# A nanobody against a PIN family toxin, mutation by mutation

The target is a putative toxin-antitoxin system toxin component of the PIN family, from unclassified Candidatus Omnitrophota: MKAAIDTNVIVSGLIKSPSCRKVIRALEKKEFVAVVSPAIISELVGVISRPKFKGAINQEIASKIVYALKSQALLVRPSVKIDAIKADPDDNMFLEAAITAKANVIVSMDKHLLALVTFRNIPIVLPEEFLKRLHRACR

The starting binder is a nanobody (VHH) of 117 residues: QVQLVESGGGLVQAGDSLRLSCAASGRRDVFYIMGWFRQAPGKERERVASIFSEGSITDYADSVKGRFTISRDNAKRTLYLQMNTLKPEDTAVYYCAAREGGGRDYWGQGTQVTVSS

The two are predicted to dock like this:
């Protein structure tokens, strides 16, 4: 299963969210293939370095996740520009990566992404829904 | 068990308006999002509009923006699609859909909308 993971899911999992933490665990156990682009990795590194997250995030664990994404994820370099999200244009990069990699799912907690429901037949789902889909597929 | 039933489809002329309804029955609403989809002959099903359960965010396909309005009535457990300025390209079977937080999608049977030129 190929999945594009919104940075807010990774950050929330590093802080305290049980469902987002399970997504991180599934990534560490190689239960799915994360889809990334240079832009997605750059955003994640930028977000986890922000002062407001400094005391809430274990930096050693965060570095391991960034390393796992760089070493294990399916890296794509999208050439298509998507403008489906007007309220937060940076979120379009997850759509671009997912389309380019032919991802099976996009995982997010962002209401603007979730409001698309699906994008070109790729479902956009909450972390808990992703975990249920993942466990059905792995059986 | 949840059941979604669409109504309000029909045959109309270009420029006309139609209002679709989707009634939910069975177990209580735990949906976080509902939407309207459509499928024309020989085409893949596409999203038309969606709305969060609390109504805070709506979203529309580019092809229907400004012409269609999604809304809901929680007391009646009913989802609506107001379709104005209909075009022949809007001809399709229209489906109501709902997604619960636990990962299940529910679909209606569909209602035919035909727009003649």
């Amino acid at each position: 299963m190929k999945a594009a993971i919104d940075t807010n899911v990774i950050v929330s999992g590093l802080i305290k969210s049980p469902s987002c933490r399970k997504v991180i665990r599934a990534l560490e156990k190689k239960e799915f293939v994360a889809v990334v682009s240079p832009a997605i990795i750059s955003e994640l590194v930028g977000v986890i370095s922000r002062p407001k997250f400094k005391g809430a995030i274990n930096q050693e664990i965060a570095s391991k996740i960034v390393y796992a994404l760089k070493s294990q994820a399916l890296l794509v370099r999208p050439s298509v520009k998507i403008d489906a999200i007007k309220a937060d244009p940076d979120d379009n990069m997850f759509l671009e990566a997912a389309i380019t990699a032919k991802a099976n799912v996009i995982v997010s907690m962002d209401k603007h992404l979730l409001a698309l429901v699906t994008f070109r037949n790729i479902p956009i789902v909450l972390p808990e829904e992703f975990l249920k889909r993942l466990h059905r597929a792995c059986r | 068990q949840v059941q979604l039933v669409e109504s309000g489809g029909g045959l109309v002329q270009a420029g006309d308006s139609l209002r679709l309804s989707c009634a939910a029955s069975g177990r209580r609403d735990v949906f976080y999002i509902m939407g309207w989809f459509r499928q024309a002959p020989g085409k893949e099903r596409e999203r038309v509009a969606s709305i969060f359960s609390e109504g805070s965010i709506t979203d529309y396909a580019d092809s229907v923006k400004g012409r269609f309005t999604i809304s809901r009535d929680n007391a009646k457990r009913t989802l609506y699609l107001q379709m104005n300025t209909l075009k022949p390209e809007d001809t399709a079977v229209y489906y109501c859909a709902a997604r619960e937080g636990g990962g299940r999608d529910y679909w209606g049977q569909g209602t035919q909308v035909t727009v003649s030129s």

Residues are numbered sequentially along each chain, with no antibody numbering scheme. Nothing here comes from the bench: every structure and every outcome is computed.

The site lies toward the target's C-terminus. It includes a helical stretch with K111, H112, L114, A115 and L116, the loop residue V117, and I124 in a neighboring strand. Just beyond come the charged E129, K132 and R133. The nanobody starts out meeting this surface with all three CDR loops and with the framework residues F37 and R47. Each candidate is made from the best design so far and compared with it.

## The loops around A115 and V117

The first candidate is R99N, and predicted affinity decreases. In the starting design, R99 of the binder's CDR3 hydrogen bonds to the backbone of the target's V117 and I124 and forms a salt bridge with E129, though it also lies near the like charge of R133. With asparagine there, the binder has no reliable placement on the target. The shorter, neutral side chain probably cannot span the same partners. The starting design stays.

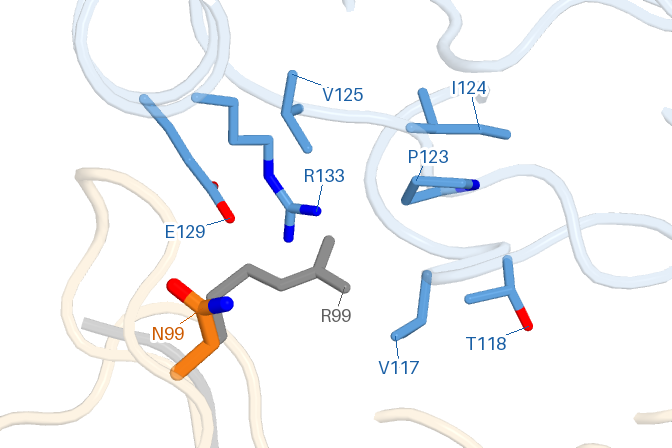
R99N, with the variant laid onto the earlier pose near V117, I124 and E129, shows the old side chain in gray, the new one in orange and the target's residues in blue. Here and below, any dashes link polar atoms that lie close in one sampled model; the discussion ignores those that don't recur across predictions.

With I33S, in CDR1, computed binding goes down. The binder's I33 rests against the target's A115 and V117, both nonpolar, and the serine variant does not settle into a clear pose. A small hydroxyl side chain likely leaves that greasy surface poorly covered, so I33 is kept.

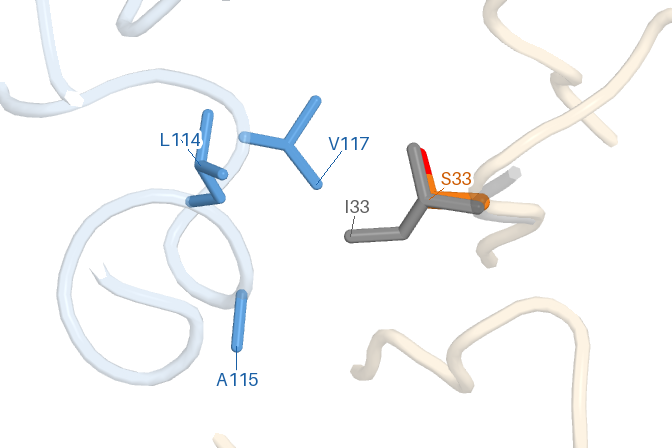
I33S is laid onto the earlier pose beside the target's L114, A115 and V117.

The triple mutation S50F/F52S/R99W is expected to reduce affinity. In CDR2, S50 hydrogen bonds to the backbone of the target's A115, while F52 lies against K111, L114 and A115. The candidate removes that hydroxyl, that ring and the charge of R99 all at once, and its position on the target becomes uncertain. Any of the three could be responsible, and none is carried forward.

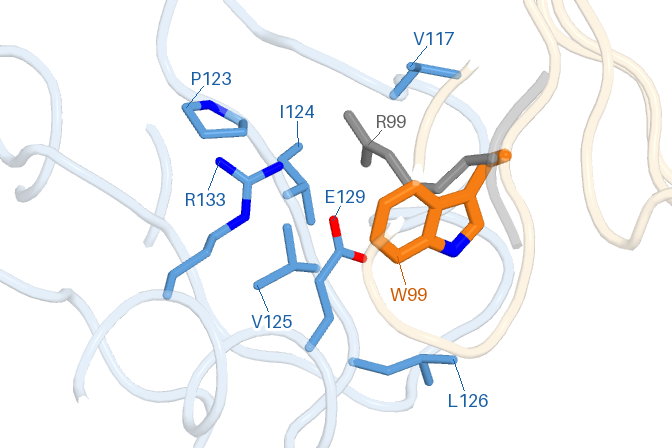
R99W is shown on the earlier pose, among the target's V117, I124, L126 and E129.

## CDR3 and the charged borders

Next comes G55D/G101S/G102S, and predicted affinity increases. The binder's G55 has no steady contact, whereas D55 forms a salt bridge with the target's K111. In CDR3, S101 only grazes the target, as the glycine did, and the backbone hydrogen bond from position 102 moves from the target's K132 to R136.

Elsewhere, the binder's E44 gains a salt bridge with R120, R99 adds contacts with T118 and P123, and I57 loses its packing on K111. An acid beside a lysine is an appealing explanation, but the three mutations arrive together and the credit cannot be divided. This becomes the best design so far.

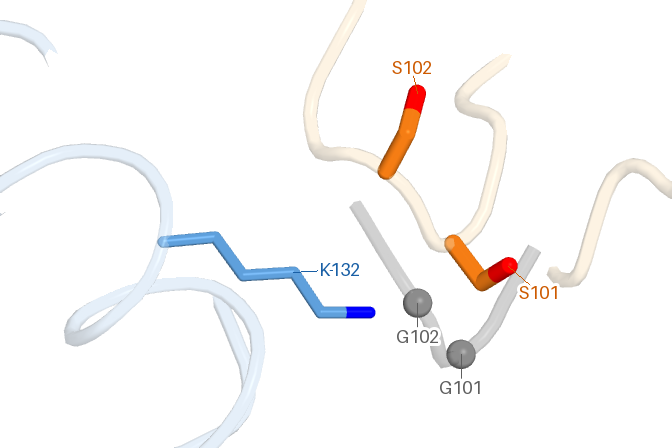
G101S and G102S appear with the target's K132.

For Y32R/E54S/R99N, computed binding goes down sharply. The binder's Y32 had been packing on the target's L126 and E129 and hydrogen bonding to the latter. E54 has no steady partner in this background, while R99 has a network running from V117 to E129. The variant has no dependable pose. R99N is a natural suspect given its earlier result, but this candidate alone cannot settle the matter, and all three mutations are dropped.

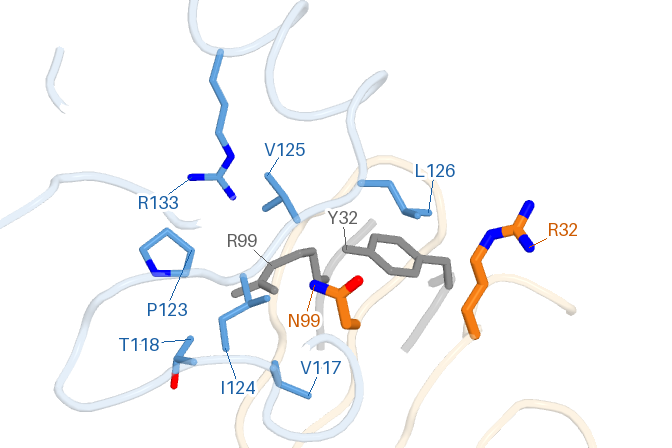
R99N and Y32R are drawn with target residues including V117, I124, L126 and R133.

E100D shortens a CDR3 side chain by one carbon, and predicted affinity decreases. The binder's E100 only brushes the target's E129, and D100 has no steady contact at all. Next door, R99 loses its packing on P123. The direct contacts explain little here, though a subtle change in the loop's shape might. Glutamate stays.

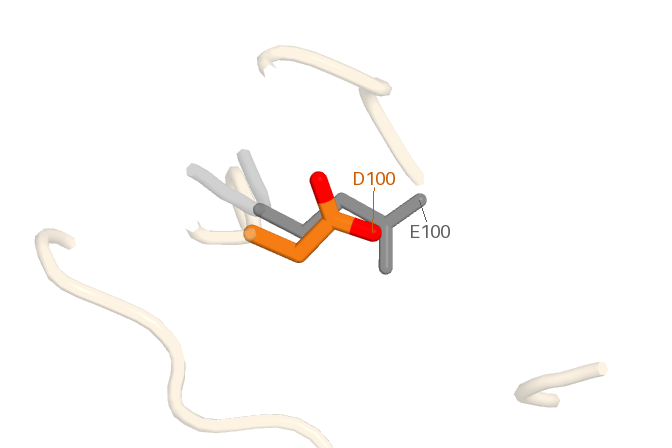
E100D is shown with no target residue close enough to draw.

R99N returns as a single mutation, now on the design carrying D55, S101 and S102, and it is expected to reduce affinity greatly. The arginine here hydrogen bonds to T118 and to the backbone of V117 and I124, packs along V117, P123, V125 and E129, and pairs with the charge of E129. Asparagine again leaves the binder without a convincing placement. So R99N is enough for a large predicted loss without Y32R or E54S, and R99 remains.

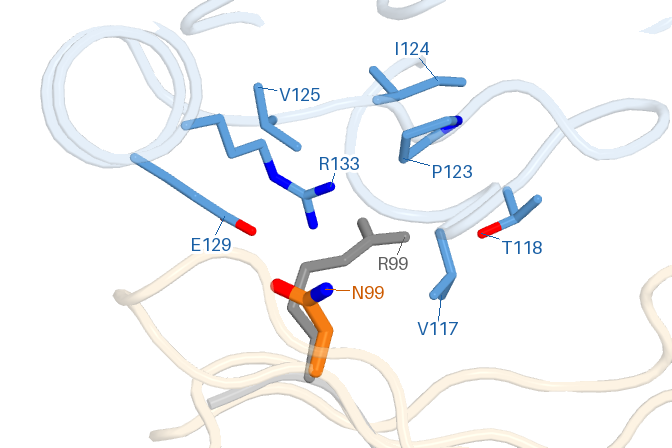
R99N is overlaid on the earlier pose, surrounded by the target's V117, T118, P123, I124, V125 and E129.

With D105L, also in CDR3, computed binding goes up. The binder's D105 has mixed company: a salt bridge with the target's R133, but a like charge nearby in E129. L105 gives up both and packs on V117. The pose shifts too, so that the binder's I33 gains packing on K111, L114 and A115, while Y32 loses its hold on L126 and E129.

The likely lesson is that a nonpolar contact at V117 is worth more than a salt bridge offset by repulsion, although the shift may supply part of the gain. L105 joins the best design so far.

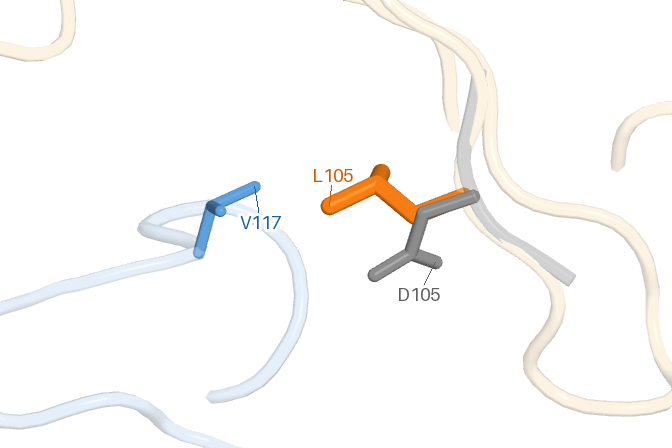
D105L is shown beside the target's V117, with the old binder laid onto the new pose.

## CDR1 and CDR2 along the K111 helix

Y32R on its own is expected to reduce affinity. In the shifted pose, the binder's Y32 makes only glancing contact with the target's L114 and L126, and R32 reaches a hydrogen bond with the backbone of M109. The contacts do not explain the decline. Perhaps a charged side chain suits those leucines less well than a ring does, but in any case a new hydrogen bond is no guarantee of a predicted gain. Y32 is retained.

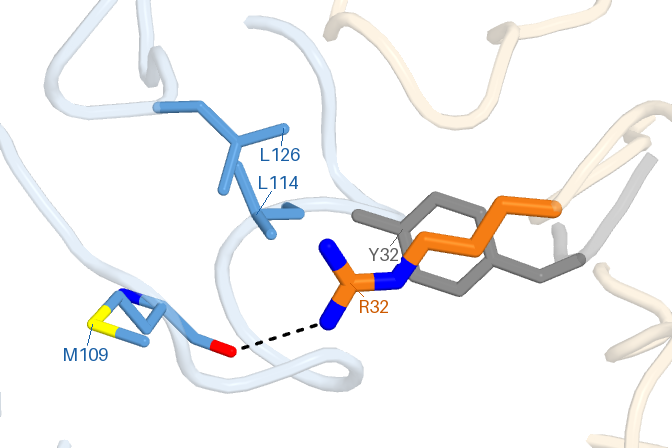
Y32R sits among the target's M109, L114 and L126.

Predicted affinity increases with I57S. The binder's I57 began against the target's K111 and H112, but by now it has no steady contact, and S57 only just reaches K111. So light a touch hardly accounts for the result. One possibility is that a small polar residue is more comfortable at this charged rim than an unpaired hydrophobic one. S57 is carried forward in the best design so far.

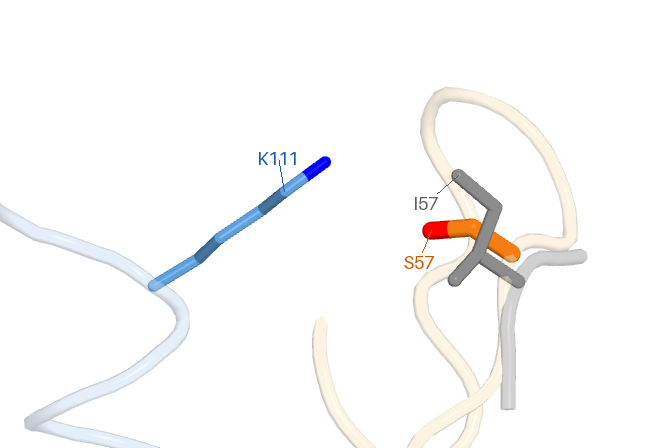
I57S is drawn next to the target's K111.

D59Y follows, and computed binding goes down steeply. The binder's D59 merely skims the target's H112, yet with tyrosine in its place no clear pose emerges. The large ring may crowd the helix, or the lost negative charge may matter near K111 and H112. A residue with little direct contact is not necessarily free to change, and D59 stays.

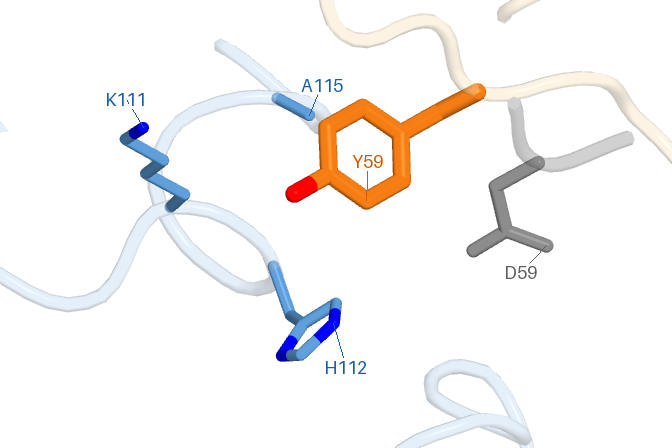
D59Y faces the target's K111, H112 and A115.

F52R brings a large decrease in predicted affinity. The ring of the binder's F52 lies across the target's K111, H112 and A115, and the arginine variant cannot be placed with confidence. Arginine probably does two kinds of harm, replacing a flat nonpolar surface and bringing positive charge up to a lysine. The phenylalanine is kept.

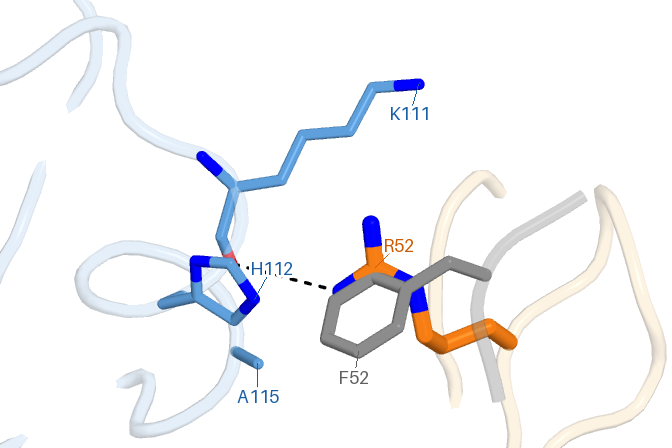
F52R is shown against K111, H112 and A115 of the target.

S50I is expected to reduce affinity substantially. The binder's S50 now sits at the very edge of contact with the target's A115, and isoleucine leaves the pose unresolved. A nonpolar group next to an alanine might seem a good match, but there may be no room for it. That reading also fits the earlier candidate containing S50F, although other mutations were present there. Serine remains.

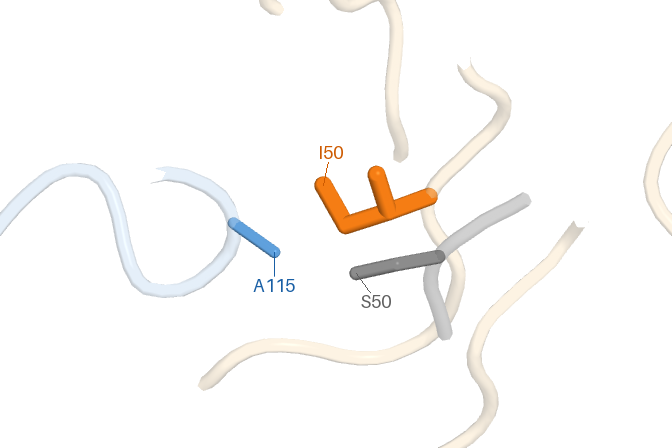
S50I appears beside the target's A115.

## The I124 strand and the helix face

With R99T, computed binding goes down markedly. In the current pose, the binder's R99 is left with a hydrogen bond to the backbone of the target's I124, yet the threonine variant still loses any well-defined placement. Threonine is likely too short to reach the strand. Together with the asparagine variants and the triple containing tryptophan, this suggests the position needs a long, flexible side chain with a hydrogen-bonding tip. R99 is kept.

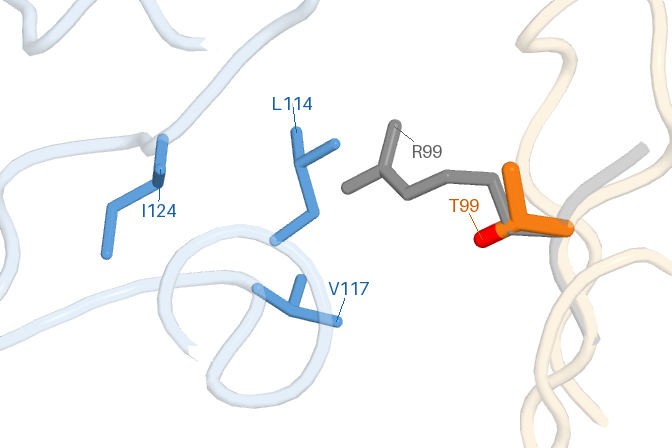
R99T is laid onto the earlier pose near the target's L114, V117 and I124.

For F52R/E54R/L105V, predicted affinity decreases sharply. Before the change, the binder's F52 covers K111, H112 and A115, E54 forms a salt bridge with K111, and L105 packs on V117. Afterward there is no trustworthy pose. Two arginines beside the target's lysine plausibly repel it, but F52R alone already gives a large predicted loss, so the separate effects of E54R and L105V are unknown. None of the three is adopted.

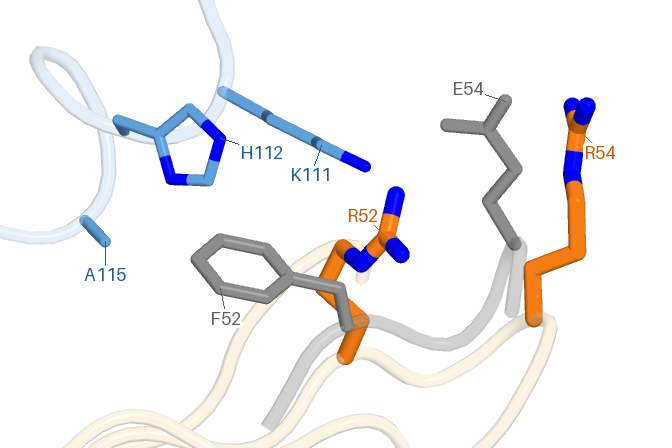
F52R and E54R are drawn with the target's K111, H112 and A115.

## What this target wants

The best design overall carries G55D/I57S/G101S/G102S/D105L: QVQLVESGGGLVQAGDSLRLSCAASGRRDVFYIMGWFRQAPGKERERVASIFSEDSSTDYADSVKGRFTISRDNAKRTLYLQMNTLKPEDTAVYYCAARESSGRLYWGQGTQVTVSS

Its predicted affinity is far higher than that of the starting design, and its modelled interface is moderately confident.

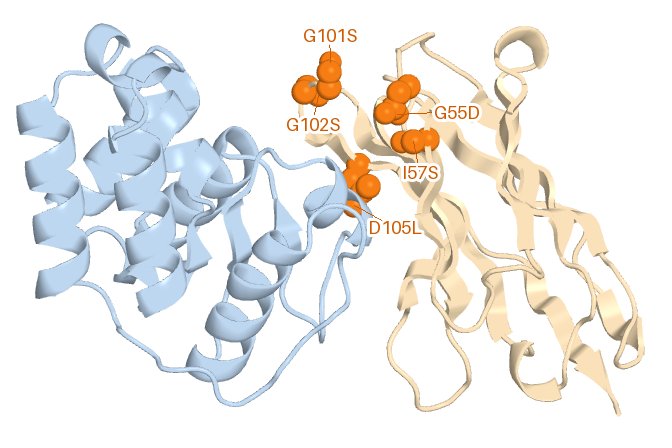
The final complex has the target in pale blue, the binder in pale orange and the side chains that differ from the start as orange spheres.

The predictions favor nonpolar cover over the target's stretch from K111 to V117. That means a hydrophobic residue like I33 against L114 and A115, an aromatic F52 across K111, H112 and A115, and L105 on V117, backed by the framework's F37 and W107. They also favor arginine at binder position 99, reaching the backbone of the target's I124.

Around this core, the modelled interface pairs the binder's acids with the target's basic and polar residues: E54 and D55 with K111, D62 with K86, and E44 with R120 and N121. No single mutation tests these pairs, so their individual worth is uncertain. Small serines are favored at binder positions 50 and 57, along with the original Y32, D59 and E100.

The predictions argue against shortening R99, putting a small polar residue at 33, adding bulk at 50 or 59, and placing arginine at 32 or at 52, where it would face the target's K111.